# Side-chain changes across a minibinder interface with the copper chaperone PCu(A)C

The target was the copper chaperone PCu(A)C from Methylosinus, possibly one domain of the full protein.

Target sequence: MICIAAAALTRGEASSPIVVAAARCAPTFAGAKVGSCTLVLRNPGRSADRLVAIATDAADRVEIHSMSVADGVMQMRRLPQGVEIAAGATVDFHDRGYHLMLLDLKEPLTAGGSIDADLFFERAGALPVAFRVEDMER

Starting minibinder: QKLSEKLLKYFKEFFENVKKKDGKEKRKEFEKKLKELEKEILEEDNEEYAMMYFFIQREYLRTR

This is the structural model for those sequences.
């Protein structure tokens, strides 16, 4: 039993949070009501986690979407169950064709600016993240 | 030509030519095509088409 007690003592409270990198959004033109952002999520923890929701003051709602192309057929689908990040795994939204779609944008996303969002994970809870709005010329 | 058809065409052009080939000229040309669509996206005011447009544009930014 000491091993069980040690595992219990380290569970959850001081665990490594999900690490976020490359949180970026595309700039929008004036009047646009939709934005698109991507990021990289790394789970250094011992248990799988799941990104289930995103909130931001920049838009009325955020949805997770997947796009794939197979045999010349394009599919864009909402992922209402969110995105799983297995223990020790990295999920690069760009590599997976995943986007955070910001819907009913309140203001344009201006190149060089940023937006603040809260990412909600099943295990890690809420994680504040700043997304950088990129320039088309990069 | 309908906006939905343009979006599908540009999506295919990006994945077949711009993303897979090293081509500075093709990238600049694709940027112009995206810019030219902005007014049509606004005028159509269709959430799904706007999502397709910004999905393509975001993927483009990630690949350069």
């Amino acid at each position: 039993m000491i091993c069980i007690a040690a595992a219990a003592l380290t569970r959850g409270e001081a665990s490594s949070p999900i690490v976020v990198a490359a949180a970026r959004c595309a700039p929008t033109f004036a009047g646009a009501k939709v934005g698109s952002c991507t990021l990289v999520l790394r789970n250094p923890g011992r248990s799988a986690d799941r990104l289930v929701a995103i909130a931001t003051d920049a838009a009325d709602r955020v949805e997770i979407h997947s796009m794939s192309v197979a045999d010349g057929v394009m599919q864009m689908r909402r992922l209402p169950q969110g995105v799983e990040i297995a223990a020790g795994a990295t999920v690069d939204f760009h590599d997976r064709g995943y986007h955070l779609m910001l819907l009913d944008l309140k203001e344009p996303l201006t190149a060089g600016g940023s937006i603040d969002a809260d990412l909600f994970f099943e295990r890690a809870g809420a994680l504040p993240v700043a997304f950088r709005v990129e320039d088309m010329e990069r | 030509q309908k906006l939905s058809e343009k979006l599908l065409k540009y999506f295919k052009e990006f994945f077949e030519n711009v993303k897979k080939k090293d081509g500075k000229e093709k990238r600049k040309e694709f940027e112009k095509k995206l810019k030219e669509l902005e007014k049509e996206i606004l005028e159509e005011d269709n959430e799904e088409y706007a999502m397709m447009y910004f999905f393509i544009q975001r993927e483009y930014l990630r690949t350069r």

No design here was tested in a laboratory: the structures and the effect of every change were computed, and whether any design truly binds is unknown.

## Around His94 and Phe29

The first design carried the change R62I. Arg62, on the binder's third helix, formed a salt bridge with the target's Asp92 and lay against the target's His94. The change was predicted to be strongly beneficial, and the design became the new baseline. Ile62 kept the contact with His94 but gave up the salt bridge. A likely reason is that a nonpolar side chain suits this spot better than a charged one, even one with a partner.

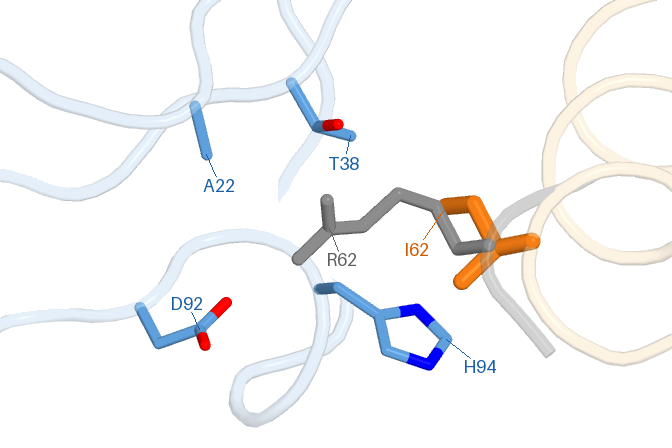
Close-up of R62I, with the old side chain in gray, the new one in orange and the target residues Ala22, Thr38, Asp92 and His94 in blue. Only one of the repeated predictions is pictured each time, with dashes for its possible hydrogen bonds; the text follows the consensus of the predictions, so the two can differ.

The next design tested I41F against that baseline. Ile41, on the second helix, rested on the target's Phe29. The change was computed to be highly unfavorable, and the baseline stayed as it was. The model gave no trustworthy placement for Phe41, so its contacts cannot explain the result. The larger, flat aromatic ring may simply have been too big for the space that Ile41 filled.

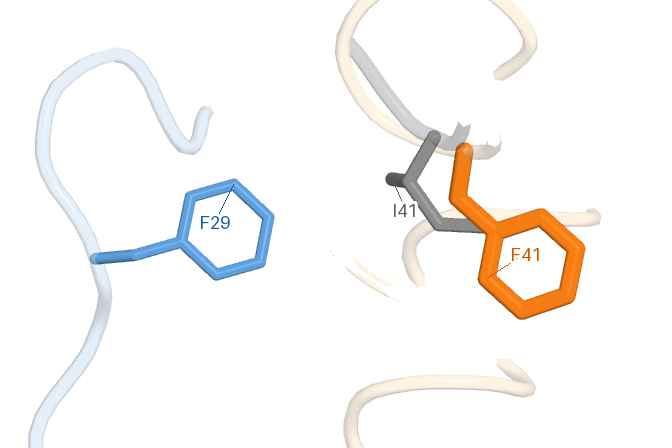
Close-up of I41F, laid onto the pose of the earlier design, with target residue Phe29.

## The target's C-terminal loop and the His94 edge

Two changes were then made together, E31K and Q57L. Glu31, on the second helix, made little contact with the target's Met136. Gln57, on the third helix, hydrogen-bonded to the backbone of Pro27 and touched Met136. The pair was predicted to be beneficial, and both changes were carried into the baseline. Lys31 now lay along Met136 and formed a salt bridge with the target's Glu137, while Leu57 covered Ala26 and Met136. Opposite charge at 31 and a nonpolar surface at 57 may both have helped, but the design does not show how much each contributed.

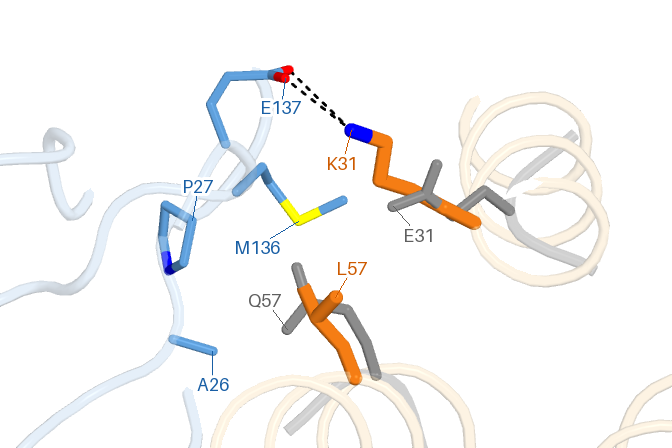
Close-up of Q57L and E31K, with target residues Ala26, Pro27, Met136 and Glu137.

R64Q altered the loop at the binder's C-terminal end. Arg64 formed a salt bridge with the target's Glu134, hydrogen-bonded to the backbone of Asp135 and Met136, and touched Arg138. Replacing it was predicted to be neutral, and the baseline kept its arginine. Gln64 was left with only slight contact with Asp135 and Glu137. The contacts do not explain why losing so many interactions cost so little.

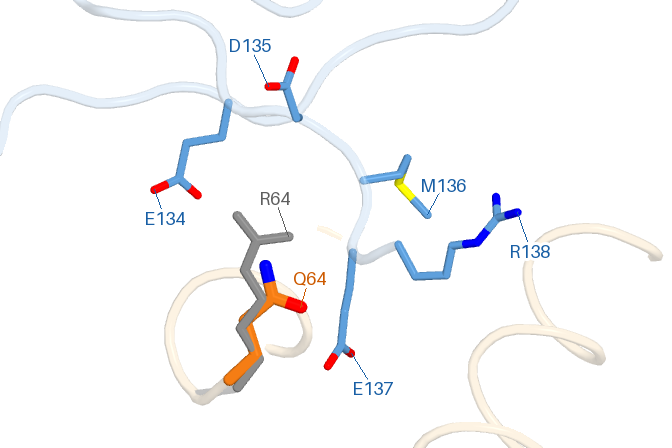
Close-up of R64Q, with target residues Glu134, Asp135, Met136, Glu137 and Arg138.

Position 62 was revisited with I62N. In the baseline, Ile62 lay against His94. This change was computed to be unfavorable, and Ile62 was retained. Asn62 still touched His94 and also hydrogen-bonded to it, while the neighboring Arg58 lost its contacts with Arg24 and Cys25. The added hydrogen bond evidently did not make up for the swap, which fits a position that prefers a nonpolar side chain.

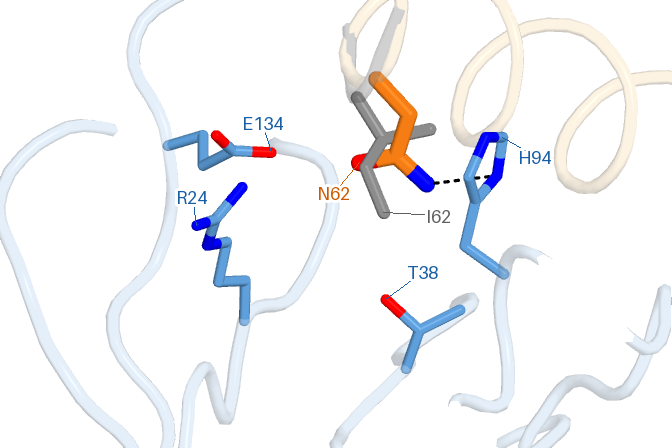
Close-up of I62N, with target residues Arg24, Thr38, His94 and Glu134.

The change L61V shortened a side chain on the third helix. Leu61 sat against the target's Ala26 and Met136. The prediction was neutral, and the baseline did not change. Val61 kept both contacts and added one with Glu134, whereas Arg58 exchanged its hydrogen bond to Thr38 for one to the backbone of Cys37. Valine is smaller than leucine but still nonpolar, which probably let it preserve the contact surface.

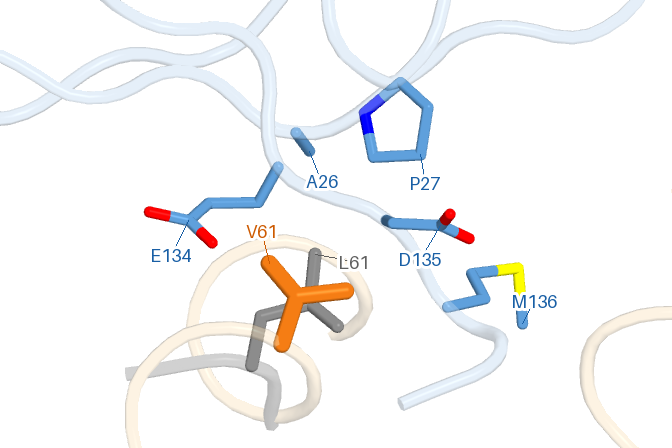
Close-up of L61V, with target residues Ala26, Pro27, Glu134, Asp135 and Met136.

## The second helix against Phe29, Gly31 and Met136

With L42Q, a nonpolar residue near the end of the second helix became polar. Leu42 had been in contact with the target's Gly31. The change was predicted to be severely deleterious and was not carried forward. Gln42 moved to Phe29, and the effects spread: Asp45 lost its salt bridge with Lys33, and Glu47 lost its salt bridge with Arg61 and its contact with Leu103. A polar side chain was probably a poor replacement for leucine here.

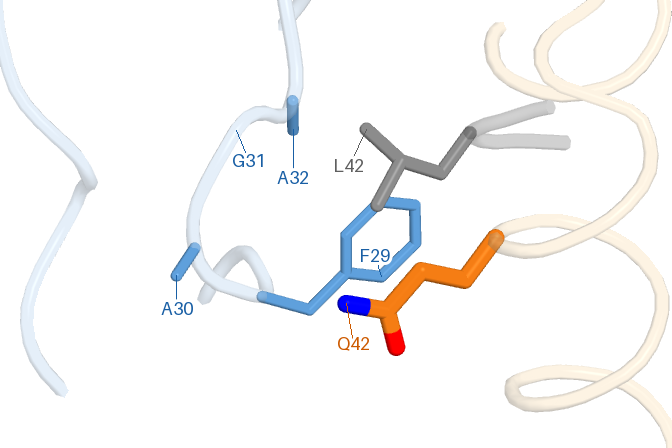
Close-up of L42Q, with target residues Phe29, Ala30, Gly31 and Ala32.

K31R exchanged one positive charge for another. Lys31 touched Met136 and paired with Glu137. The result was computed to be neutral, so lysine remained in the baseline. Arg31 kept its contact with Met136 and hydrogen-bonded to that residue's backbone, but the salt bridge with Glu137 was gone. The shared positive charge and long side chain may explain why the two were nearly interchangeable.

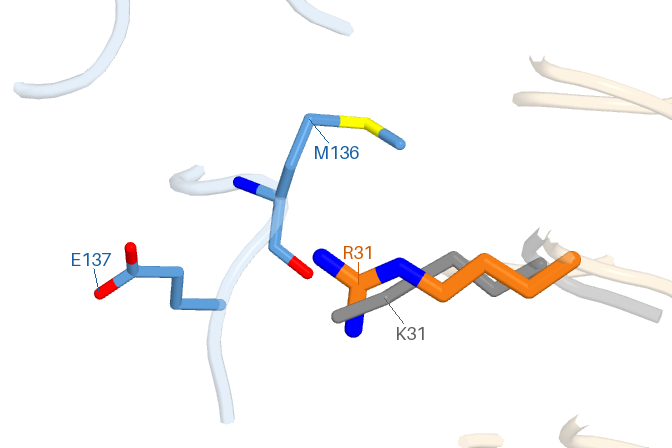
Close-up of K31R, with target residues Met136 and Glu137.

Another design combined E38V with F54I. Glu38, on the second helix, lay against Phe29. Phe54, on the third, reached Thr28, Phe29, Ala32 and Val34 of the target. Together the changes were predicted to be strongly deleterious, and neither entered the baseline. Neither new side chain had a reliable placement, and this design alone could not say which change was responsible.

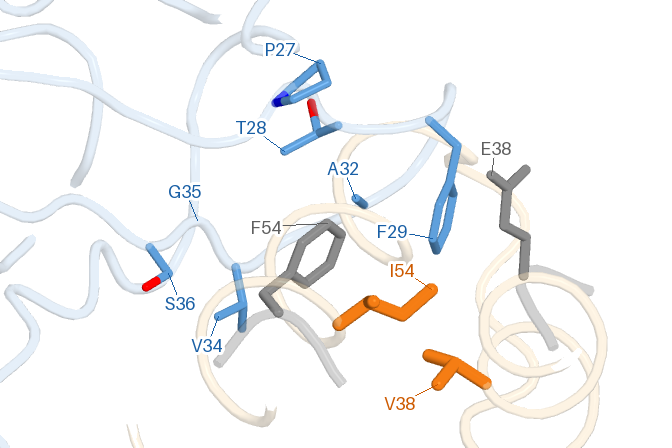
Close-up of F54I and E38V, laid onto the pose of the earlier design, with target residues Pro27, Thr28, Phe29, Ala32, Val34, Gly35 and Ser36.

## The acidic residues of the third helix

E59F replaced an acid with an aromatic ring. Glu59 hydrogen-bonded to both His94 and His99 of the target and also lay against His99. The change was computed to be highly unfavorable; the baseline was unaffected. Phe59 made no lasting contact with the target, and Met51 lost its contact with Met76. Phenylalanine cannot replace the side-chain hydrogen bonds of glutamate, which is the likeliest reason for the loss.

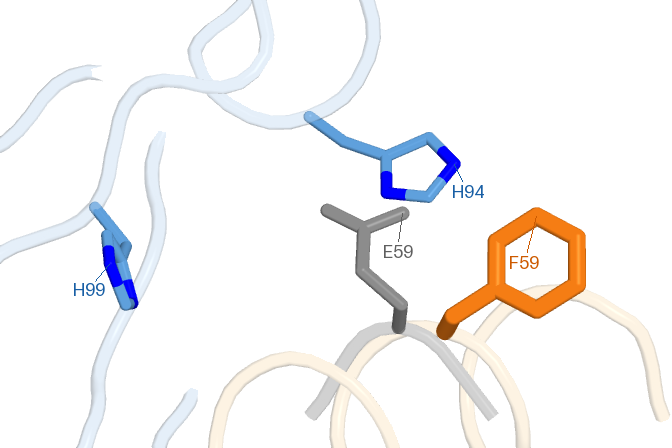
Close-up of E59F, with target residues His94 and His99.

The design with E47T removed a charge at the start of the same helix. Glu47 formed a salt bridge with the target's Arg61 and touched Leu103, although it also sat near the like-charged Asp104. A large deleterious effect was predicted, and Glu47 stayed. No dependable position was found for Thr47. Losing the negative charge opposite Arg61 probably outweighed any relief from Asp104.

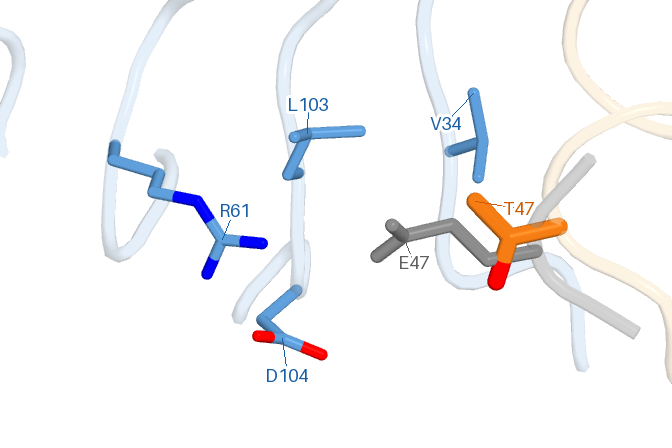
Close-up of E47T, with target residues Val34, Arg61, Leu103 and Asp104.

## From Met74 to Phe29 and Ala26

F11Q and E38H were tried together. Phe11, on the first helix, rested on the target's Met74, and Glu38 lay against Phe29. The combination was predicted to be severely deleterious, leaving the baseline in place. Neither Gln11 nor His38 was placed with confidence, so the loss cannot be divided between them.

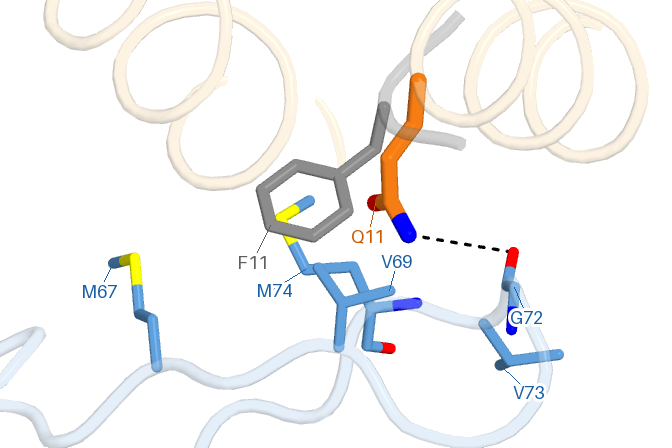
Close-up of F11Q, with target residues Met67, Val69, Gly72, Val73 and Met74.

F54H tested position 54 by itself. As before, Phe54 touched Thr28, Phe29, Ala32 and Val34. The change was computed to be strongly unfavorable, and phenylalanine was kept. His54 still met Thr28, Phe29 and Val34 and hydrogen-bonded to the backbone of Val34, but it lost Ala32. Histidine is aromatic too, so its greater polarity is the more probable problem in these largely nonpolar surroundings.

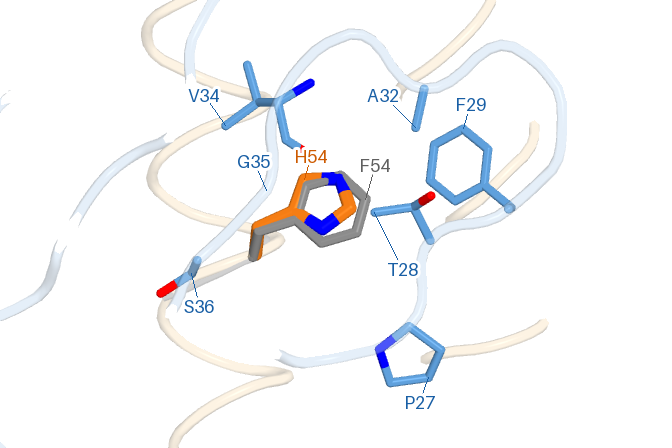
Close-up of F54H, with target residues Pro27, Thr28, Phe29, Ala32, Val34, Gly35 and Ser36.

In the M52F design, a flexible side chain gave way to a rigid ring. Met52, on the third helix, touched Met74. The change was predicted to be highly deleterious, and the baseline held. Phe52 had no trustworthy placement; its bulkier, stiffer shape may have been hard to accommodate.

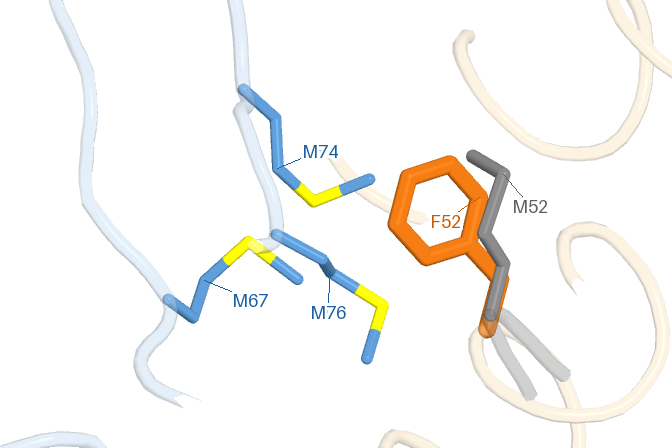
Close-up of M52F, laid onto the pose of the earlier design, with target residues Met67, Met74 and Met76.

L61A took position 61 down to a much smaller side chain. Leu61 had covered Ala26 and Met136. This time the effect was computed to be very unfavorable, and Leu61 remained. Ala61 reached only Met136, while Lys31 and Lys35 lost their contacts with that same residue. Since valine had been neutral here, the likely fault was too little nonpolar bulk.

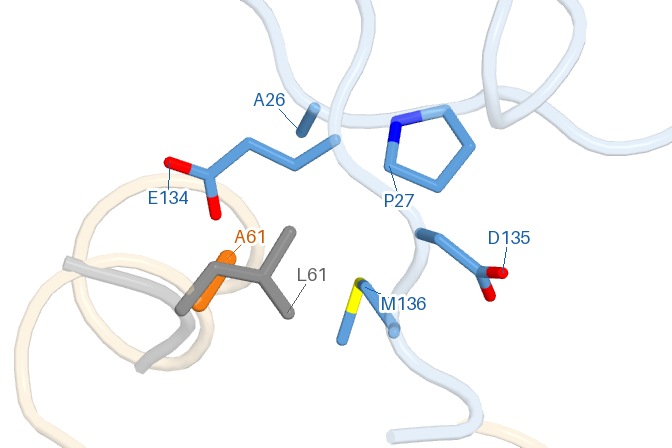
Close-up of L61A, with target residues Ala26, Pro27, Glu134, Asp135 and Met136.

E38V then appeared alone. Glu38 was still in contact with Phe29. The change was predicted to be strongly deleterious, and glutamate stayed in the baseline. This showed that E38V was harmful by itself in the model, though it left the share of F54I in the earlier pair unknown. Val38 had no reliable placement, and a contact with Phe29 alone does not explain why glutamate was preferred.

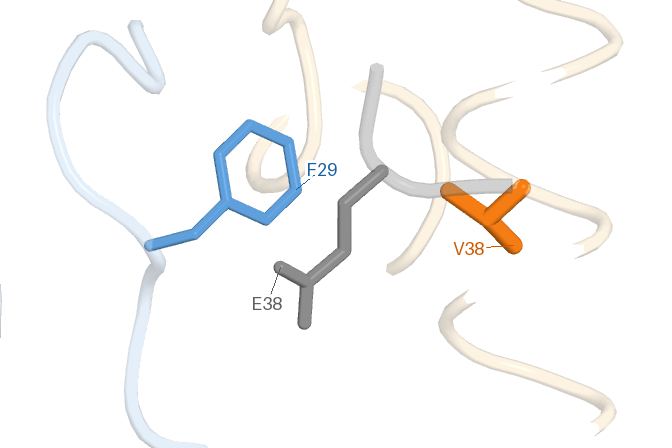
Close-up of E38V, laid onto the pose of the earlier design, with target residue Phe29.

## The strand and loop facing position 58

R58L changed a highly connected residue in the third helix. Arg58 touched Arg24, Cys25, Ala26, Ser36, Thr38 and His99, hydrogen-bonded to Thr38, and formed a salt bridge with Glu134. The change was predicted to be beneficial, and Leu58 joined the baseline. It lay against Cys25, Ala26, Ser36, Cys37 and Thr38, while Ile62 gained contact with Arg24. Compact nonpolar contact may have been worth more here than the charged and polar interactions it replaced.

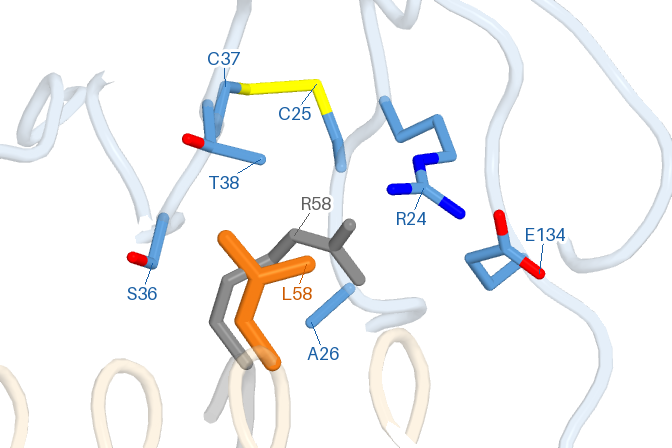
Close-up of R58L, with target residues Arg24, Cys25, Ala26, Ser36, Cys37, Thr38 and Glu134.

M51A and L58N were made together on this baseline. Met51 filled a site lined by the target's His65, Met76, Met101 and Leu103, and Leu58 had the contacts just described. The pair was computed to be unfavorable and was not adopted. Ala51 kept only Met76 and Met101. Asn58 hydrogen-bonded to the backbone of Arg24 and Ala26 but lost Ser36, Cys37 and Thr38. Reduced nonpolar contact at both positions fits the result, although their separate effects remain unknown.

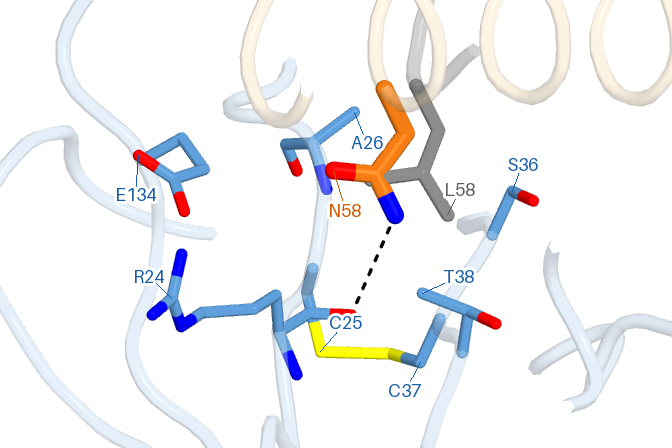
Close-up of L58N, with target residues Arg24, Cys25, Ala26, Ser36, Cys37, Thr38 and Glu134.

The best design overall was therefore the baseline carrying R62I, E31K, Q57L and R58L, predicted to be a large improvement on the start.

Best design: QKLSEKLLKYFKEFFENVKKKDGKEKRKEFKKKLKELEKEILEEDNEEYAMMYFFILLEYLITR

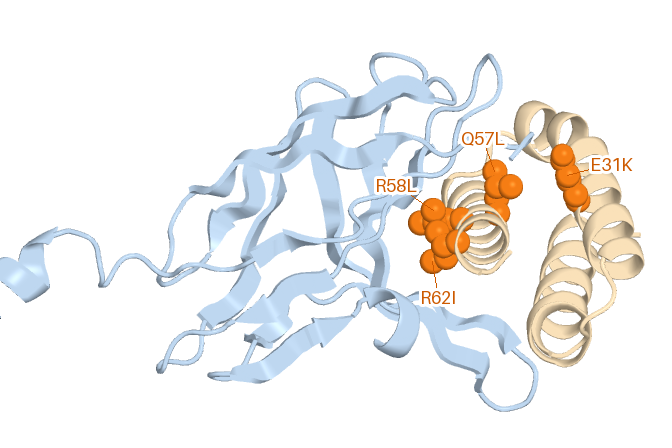
The whole final complex, with the target in pale blue, the binder in pale orange and the side chains that differ from the start as orange spheres.

## What this target wants from a binder

The predictions favor a mostly nonpolar third helix with a few well-placed acids. Against Ala26, Cys25 and Met136, position 61 needs leucine or valine rather than alanine, and position 58 favors leucine over arginine. Position 62, beside His94, favors isoleucine over arginine or asparagine. Leu57 also looks suitable, but it was tested only alongside Lys31.

Around Phe29 and Gly31, the predictions favor Ile41 over phenylalanine, Leu42 over glutamine and Phe54 over histidine. Met52, near Met74, should not become phenylalanine. Phe11 and Met51 fill nonpolar sites, but their replacements were tested only in pairs, so their individual importance is uncertain.

Charge is best kept where it has a clear role: Glu47 opposite Arg61, and Glu59 beside His94 and His99. Glu38 should also stay, at least in preference to valine, though the reason is unclear. Position 31 accepts lysine or arginine near Met136 and Glu137, and position 64 tolerates glutamine. The main things to avoid are polar replacements at nonpolar contacts, oversized rings at 41 and 52, and the assumption that one more hydrogen bond or salt bridge will always improve predicted binding.